A site that mixes exposed charges with aromatic rings poses a double problem: a binder has to cover the greasy patches without stranding a charged group away from water. Here the site lay on ribosomal RNA large subunit methyltransferase I from Bacteroidota, possibly a single domain of it, and the binder was an antibody Fv. All structures and binding outcomes were computed, and none was measured.

Target sequence: MAYSSIILKKGKQEPLLRKHPWIFSGAIHHHEGEVNVGDIVAVYSFDRQLMGYGLFEEGSLAVKMISFETSPDEEDF

Starting Fv: VH: QVQLQESGPGLVAPSQSLSITCTVSGFPLTKYEVNWVRQPPGKGLEWLGMILTERNINYNSALKSRLSISKDNSKSQVFLKMNSLHTDDTARYYCARMFSDGLLYWGQGTTVTVSS VL: DIVLTQSPASLSASVGETVTITCRASGNIKKFLAWYQQKQGKSPQLLVYYADELADGVPSRFSGSGSGTQYSLKINSLQPDDFGSYYCQHSRNPPRTFGGGTKLEIK

This is the structural model for those sequences.
């Protein structure tokens, strides 16, 4: 099952490297696929490094990370 | 330094299967998707598919019944298999890696000829 | 699947001219469009991503533009090294289809 993707602005992956769980809407460059509130999304750095997966929310706290694993089992969600 | 290199069989008979290996270096295969693209002689580019994880694989809609993409993260290798070959499958086959929403890093490609 | 229609299929122009290549999508691709240059016998090279952002090392005489279903690649002050084939590709969602290509001949 493929997830829609969020691509971050250059450098905005740094908090995620430290496992900080929040992505502000201002850190997002663009998204691939349709993204709706409550969707699980794959989160990528600008260089397309997979940072993990999160729940998409509207507002200033746009994504809450739920996994920093690169190959999560869907059962874990 | 990001590098990708394709290795394939060269010549394959019609109705047989094609297997191509993409060997990558300079990035972890666990965190980056790899795309496959082919180009028949004198023709344009055709996207074949991509793999991010073994549960996140997408294929060209017209070819999906004949395609299989897999990988071995520990060997830094991505595999493309195509069944039921026809002479129209003669092409240069590339693997490539994304940057933002474009394919920035490409291998040199490997030519596969399907002929009796 | 989203189909990309490139035009023209081939184009001849003189050094120093400005040329424009277009790419029309069958559905809204929201600027998820890339442009590639391919010289004879070589792998494609990324020129533009996200419709209008230049890849590193690409000369500023190249520029991309567009939104929705209509996109363009413009080459100002054409140089001899600019001949070759040009392709657009979308990444709105898989499949990431390519346009049919444009062959640019300098003369």
């Amino acid at each position: 099952m493929a997830y829609s993707s969020i691509i971050l602005k250059k450098g905005k992956q740094e908090p995620l490297l430290r496992k900080h769980p929040w992505i502000f809407s201002g850190a997002i460059h663009h998204h691939e696929g349709e993204v709706n509130v409550g969707d699980i999304v794959a989160v990528y750095s600008f260089d397309r490094q997979l940072m993990g997966y999160g729940l998409f929310e509207e507002g200033s706290l746009a994504v809450k990370m739920i996994s920093f694993e690169t190959s999560p089992d869907e059962e874990d969600f | 330094q990001v590098q990708l290199q394709e290795s394939g069989p060269g010549l394959v008979a019609p109705s047989q299967s094609l297997s191509i290996t993409c060997t990558v270096s300079g990035f972890p295969l666990t965190k980056y998707e790899v795309n496959w693209v082919r180009q028949p002689p004198g023709k344009g580019l055709e996207w074949l598919g991509m793999i991010l994880t073994e549960r996140n694989i997408n294929y060209n809609s017209a070819l999906k019944s004949r395609l299989s993409i897999s990988k071995d993260n520990s060997k830094s290798q991505v595999f493309l298999k195509m069944n039921s070959l026809h002479t129209d499958d003669t092409a240069r086959y590339y693997c490539a890696r994304m940057f933002s929403d474009g394919l920035l890093y490409w291998g040199q490609g490997t030519t596969v000829t399907v002929s009796s | 699947d989203i189909v990309l229609t490139q035009s023209p299929a081939s184009l001849s122009a003189s050094v120093g001219e400005t040329v424009t290549i277009t790419c029309r999508a069958s559905g809204n691709i929201k600027k998820f469009l890339a442009w590639y240059q391919q010289k004879q016998g070589k792998s494609p090279q990324l020129l533009v991503y996200y419709a209008d952002e230049l890849a590193d090392g690409v000369p500023s005489r190249f520029s991309g533009s567009g939104s929705g279903t209509q996109y363009s690649l413009k080459i100002n002050s054409l140089q001899p090294d600019d001949f070759g084939s040009y392709y657009c590709q979308h990444s709105r969602n898989p499949p990431r289809t390519f346009g049919g290509g444009t062959k640019l001949e300098i003369k």

Binder residues are marked HC (heavy chain) or LC (light chain) and numbered sequentially along each chain; unmarked residues belong to the target. Each trial was compared with the parent, the best design up to that point.

Trial 1 was HC Thr53→Ser, in CDR-H2, where the threonine grazed Tyr53, Thr70 and Ser71. After the change, the binder was predicted to bind as before, and the parent was kept. Serine brushed only Ser71, so the missing methyl group had probably contributed little.

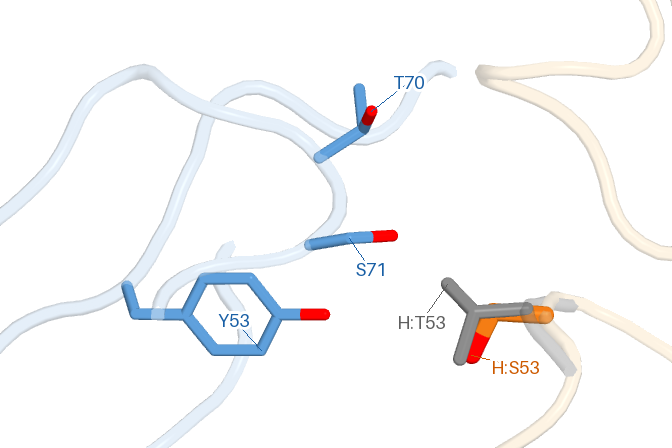
HC Thr53→Ser near Tyr53, Thr70 and Ser71, with the old side chain gray, the new one orange and target residues blue. Dashes in these pictures mark polar contacts in a single prediction; only those that persist from model to model count as bonds in the text.

Trial 2 was HC Phe99→Tyr, in CDR-H3, whose ring rested on Phe46 and Asp47. With tyrosine in place, predicted binding was stronger, and this became the parent. The ring kept both partners, while HC Asn56 lost contact with Ala2. A hydroxyl may suit this partly polar surface, although no new hydrogen bond appeared to explain the gain.

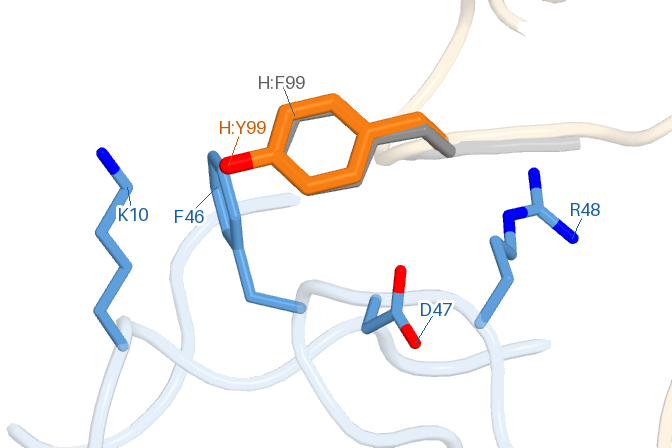
HC Phe99→Tyr with Lys10, Phe46, Asp47 and Arg48.

Trial 3 was HC Tyr105→Asp, at a CDR-H3 position that lightly touched Asp47. The variant showed a loss in computed affinity and was dropped. The aspartate made no lasting target contact, and HC Arg97 lost its salt bridge and hydrogen bond to Asp47. The added carboxylate may have repelled Asp47 or competed for the arginine.

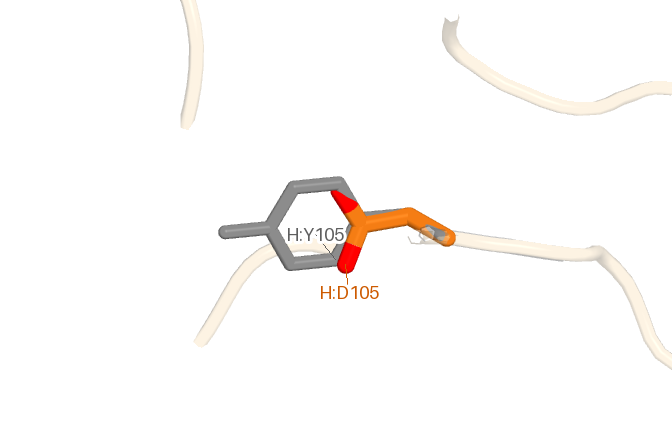
HC Tyr105→Asp, with the old binder laid onto the new pose and no target residue near enough to draw.

Trial 4 combined HC Tyr99→Gln + HC Ser100→Ala. The tyrosine lay against Phe46 and Asp47; the serine packed on Phe46 and made backbone hydrogen bonds to Phe46 and Arg48. After these changes, the binder was predicted to bind more loosely, so the parent stayed. Glutamine only skimmed Asp47, alanine's backbone paired with Asp47 instead, and HC Tyr32 and HC Arg97 lost hydrogen bonds to that residue. Uncovering Phe46 was a plausible cause, but the blame could not be divided.

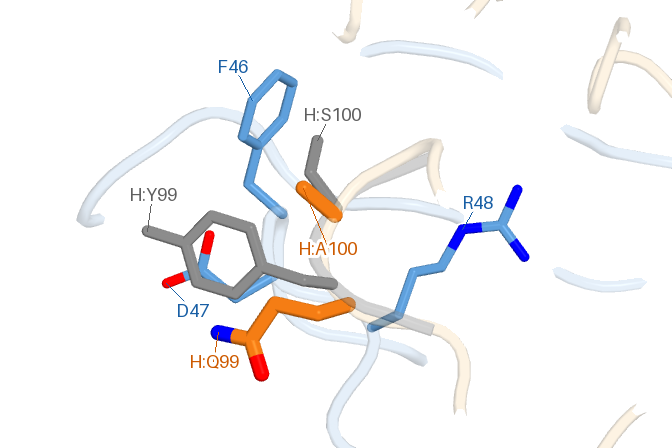
HC Tyr99→Gln + HC Ser100→Ala with Phe46, Asp47 and Arg48, the old binder laid onto the new pose.

Trial 5 was HC Tyr99→Asn, removing the ring from Phe46 and Asp47 with no other change. With asparagine in place, predicted binding was far weaker, and the variant was discarded. The complex could not be placed with confidence, so no new contacts could be read. A short amide presumably could not replace a broad aromatic face.

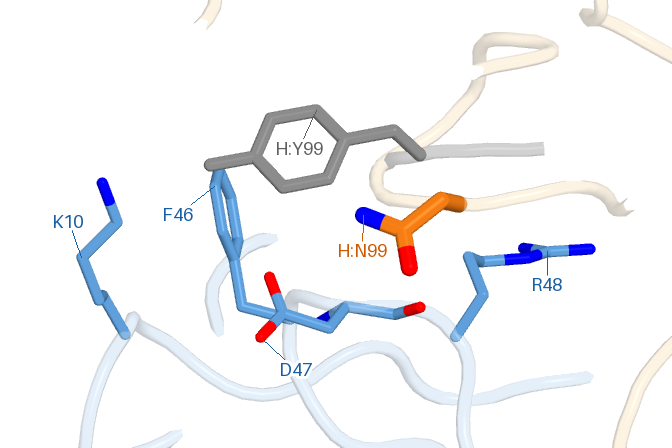
HC Tyr99→Asn with Lys10, Phe46, Asp47 and Arg48.

Trial 6 was LC Arg92→Thr, in CDR-L3. The arginine hydrogen-bonded to the Gly33 backbone and formed a salt bridge with Glu34. Computed affinity was essentially unchanged, and the parent was retained. Threonine kept only glancing contact with Glu32 and Gly33. The lost bonds may have been worth little because water competes well for such groups.

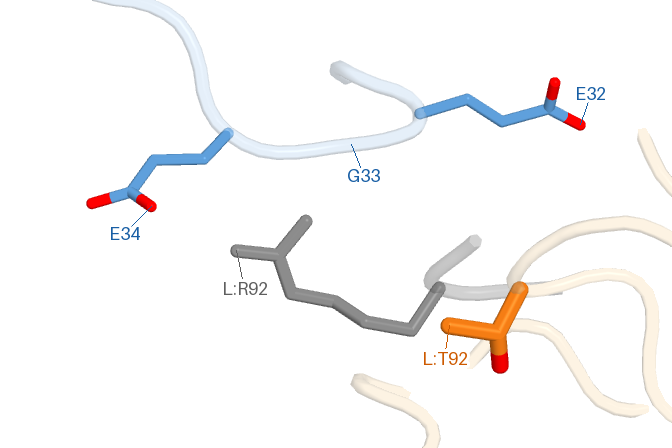
LC Arg92→Thr beside Glu32, Gly33 and Glu34.

Trial 7 was LC Tyr50→Val, in CDR-L2, where the ring leaned on His29 and His30. After the change, the binder was predicted to bind more tightly, and valine was carried forward. It touched His29 alone, and LC Glu53 lost its hydrogen bond to that histidine. The contacts did not explain the gain; perhaps the smaller side chain relieved crowding.

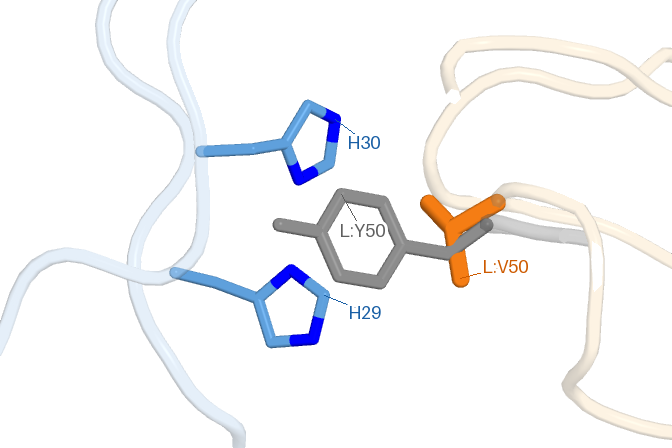
LC Tyr50→Val against His29 and His30.

Trial 8 combined HC Tyr32→Ser + HC Asn58→Gly + LC Phe32→Leu. The CDR-H1 tyrosine hydrogen-bonded to Asp47 and covered Asp47, Arg48 and Gln49; the asparagine had no regular partner; the CDR-L1 phenylalanine packed on His30 and His31. With all three in place, predicted binding was much weaker, and none was kept. Serine hardly reached Arg48 and Gln49, glycine touched nothing consistently, and leucine held only His30. HC Pro28 took over packing on Gln49 from HC Lys31, which moved onto Leu50. Losing aromatic surface probably mattered, though no change was isolated.

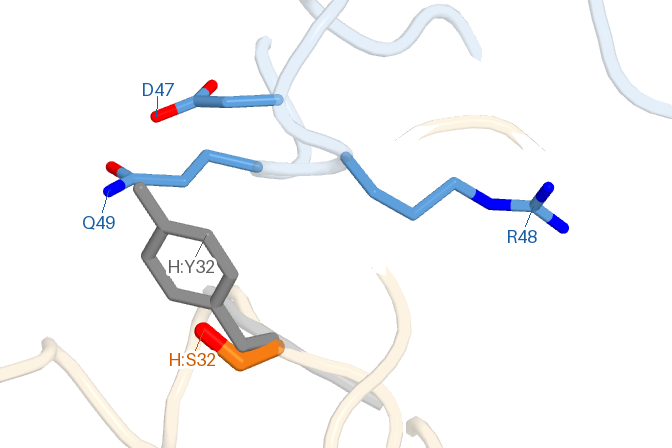
HC Tyr32→Ser with Asp47, Arg48 and Gln49.

Trial 9 paired HC Ser100→Leu + LC Arg92→Asn. The serine sat against Phe46, bonded backbone to backbone, and the arginine packed and hydrogen-bonded at Gly33. The variant suffered a large loss in computed affinity and was set aside. Yet leucine kept Phe46, reached His29 and His30, and made a backbone bond to Arg48, while asparagine kept the backbone pairing with Gly33. Since threonine had been tolerated at LC position 92, crowding by leucine was the likelier cause, though unproven.

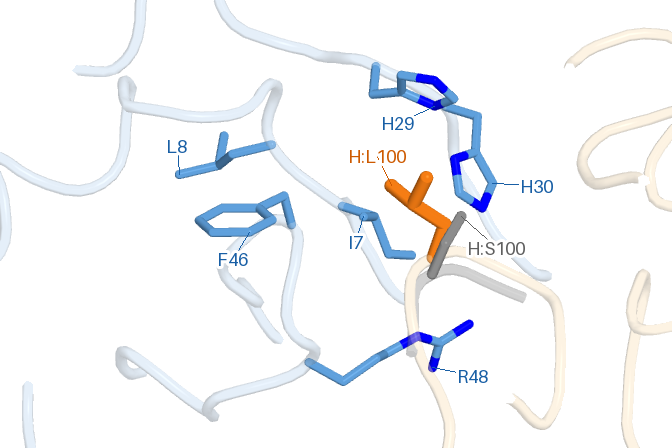
HC Ser100→Leu among Ile7, Leu8, His29, His30, Phe46 and Arg48.

Trial 10 paired HC Tyr32→Lys + HC Ile57→Phe. The tyrosine spanned Asp47 to Gln49 and hydrogen-bonded to Asp47; the CDR-H2 isoleucine had no stable contact. After these changes, the binder was expected to bind far more loosely, and the parent stood. Lysine gained a salt bridge with Asp47, bonded to its backbone and still lay along Arg48 and Gln49, while phenylalanine brushed Ala2. A flexible cation beside Arg48 may be a poor substitute for a ring, but the phenylalanine could also have contributed.

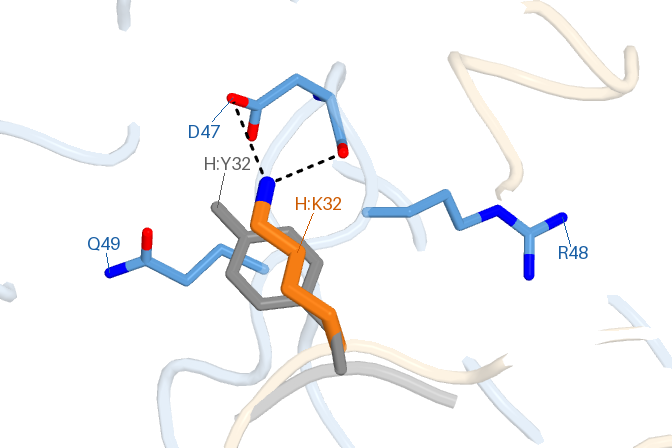
HC Tyr32→Lys with Asp47, Arg48 and Gln49.

Trial 11 paired HC Thr53→Ser + HC Ile57→Lys. The threonine skimmed Thr70 and Ser71, and the isoleucine still lacked a steady partner. With both in place, predicted binding was stronger, and the pair entered the parent. Serine just touched Ser71 and lysine just touched Ala2, too little to explain the result. Serine alone had been neutral in an earlier parent, which hinted at the lysine or the combination.

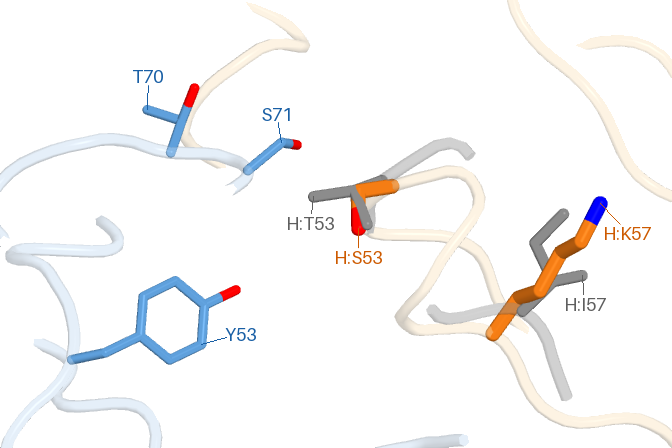
HC Thr53→Ser + HC Ile57→Lys, with Tyr53, Thr70 and Ser71.

Trial 12 was LC Pro94→Tyr, at a CDR-L3 position without persistent target contact. Computed affinity fell, and proline was kept. The tyrosine packed on Glu32, but LC Phe32 came away from His31. Proline may have held the loop in a useful shape.

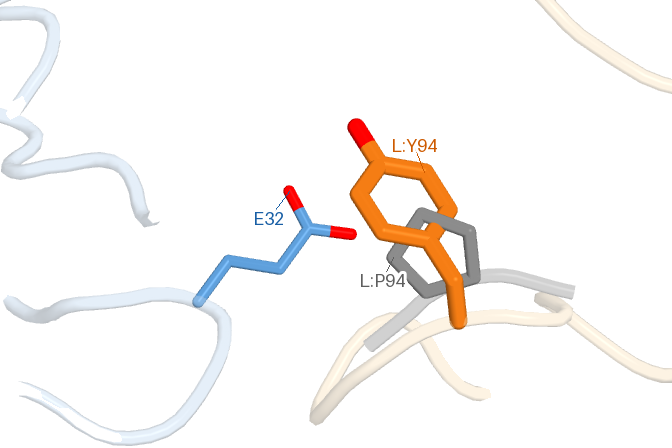
LC Pro94→Tyr beside Glu32.

Trial 13 was LC Arg92→Glu, replacing the arginine that bonded to Gly33 and Glu34. After the change, the binder was predicted to bind more loosely, and the parent remained. Only the backbone pairing with Gly33 survived. As neutral threonine had cost nothing evident, repulsion from Glu32 and Glu34 was a better explanation than the missing salt bridge.

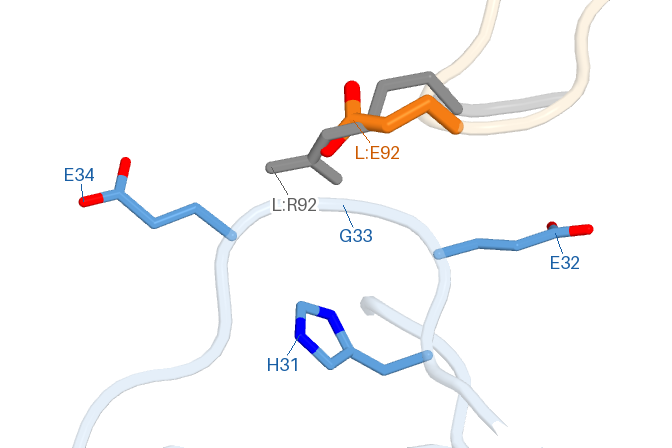
LC Arg92→Glu with His31, Glu32, Gly33 and Glu34.

Trial 14 was HC Asn56→Asp, in CDR-H2, where the asparagine rested on Ala2. With aspartate in place, predicted binding was about the same, so it was not adopted. The similarly shaped side chain kept that contact, suggesting that charge mattered little there.

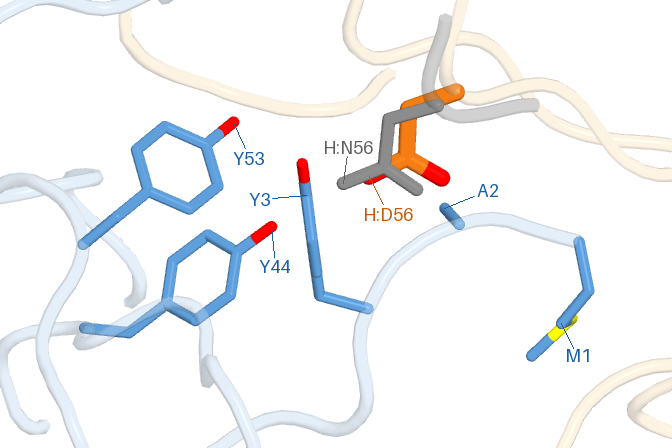
HC Asn56→Asp near Met1, Ala2, Tyr3, Tyr44 and Tyr53.

Trial 15 was LC Val50→Tyr, restoring the original ring where valine touched His29. The variant lost computed affinity, and valine stayed. Tyrosine again covered His29 and His30, LC Glu53 regained its bond to His29, and HC Ser53 and HC Arg55 picked up contacts with Asp73. As in trial 7, the richer set of contacts ranked lower, possibly because the ring fitted with strain.

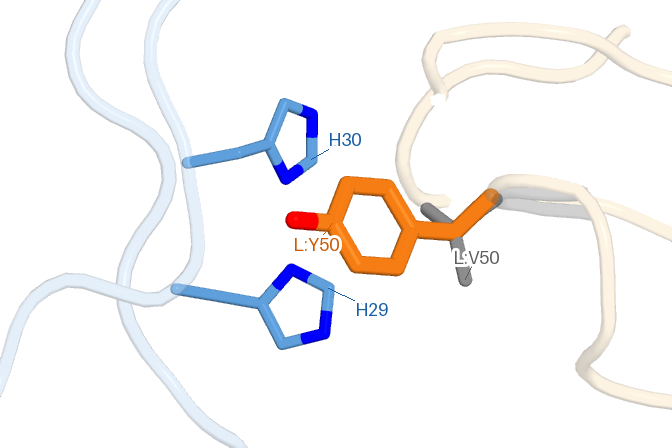
LC Val50→Tyr against His29 and His30.

Trial 16 was LC Asn93→Ile, at a CDR-L3 residue that grazed Gly33. After the change, the binder was expected to bind as before, and the parent was unchanged. Isoleucine packed more closely on Gly33, but a glycine probably offered too little nonpolar surface to reward it.

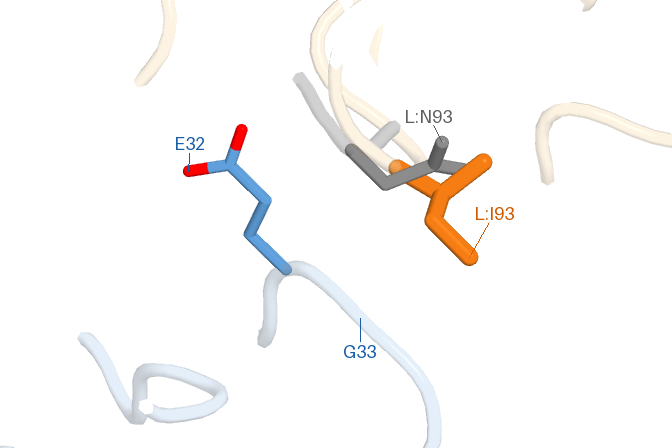
LC Asn93→Ile beside Glu32 and Gly33.

Trial 17 combined HC Leu52→Ile + HC Asn56→Asp + LC Ala55→Leu. In CDR-H2, the leucine packed on Tyr44 and Leu50 and the asparagine on Ala2; the CDR-L2 alanine had no consistent partner. With these in place, predicted binding was stronger, and all were kept. Isoleucine retained only Leu50, aspartate stayed on Ala2, the new leucine made no steady contact, and HC Arg97 lost its salt bridge with Asp47. These contacts left the gain unexplained. Aspartate alone had been neutral, pointing to the other changes or their combination.

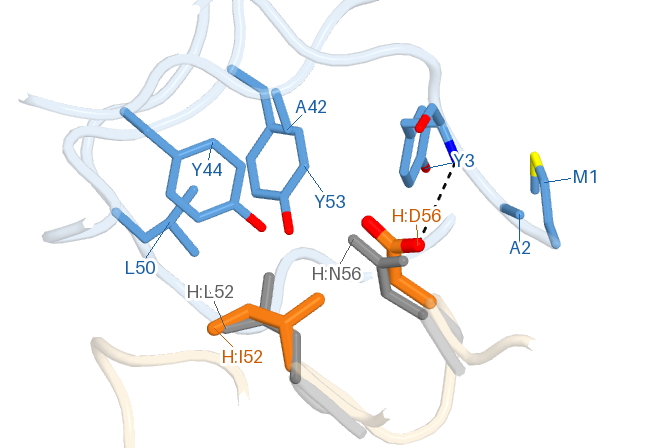
HC Leu52→Ile + HC Asn56→Asp near Met1, Ala2, Tyr3, Tyr44, Leu50 and Tyr53.

That variant was the best overall, with a confidently modelled interface and predicted binding far better than at the start. It carried HC Leu52→Ile + HC Thr53→Ser + HC Asn56→Asp + HC Ile57→Lys + HC Phe99→Tyr + LC Tyr50→Val + LC Ala55→Leu.

Final Fv: VH: QVQLQESGPGLVAPSQSLSITCTVSGFPLTKYEVNWVRQPPGKGLEWLGMIISERDKNYNSALKSRLSISKDNSKSQVFLKMNSLHTDDTARYYCARMYSDGLLYWGQGTTVTVSS VL: DIVLTQSPASLSASVGETVTITCRASGNIKKFLAWYQQKQGKSPQLLVYVADELLDGVPSRFSGSGSGTQYSLKINSLQPDDFGSYYCQHSRNPPRTFGGGTKLEIK

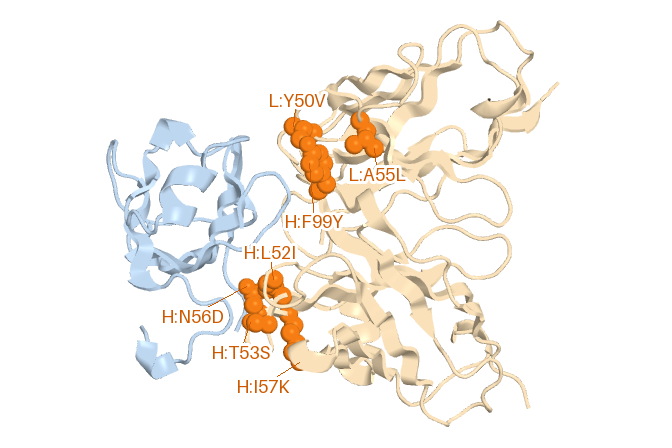
The final complex, with the target pale blue, the binder pale orange and the side chains that differ from the start as orange spheres.

The predictions favored a binder centred on the target loop from Phe46 to Leu50. They called for an aromatic ring at HC position 99, preferably tyrosine, over Phe46 and Asp47. Less directly, through combined changes, they supported tyrosine at HC position 32 along Arg48 and Gln49 and a small serine at HC position 100, its backbone bonded to the loop. Untested but retained were HC Glu33 pairing with Arg48, HC Lys31 bonding to the Leu50 backbone, LC Tyr49 on Phe46 and LC Arg96 pairing with Glu32.

Around that core, the predictions preferred compact valine at LC position 50 against His29, proline at LC position 94, and arginine or neutral threonine at LC position 92. They disfavored amides in place of HC Tyr99 and new carboxylates near Asp47 or the Glu32 to Glu34 stretch. Added contacts alone were a poor guide, since several variants gained them and were still predicted to bind more weakly.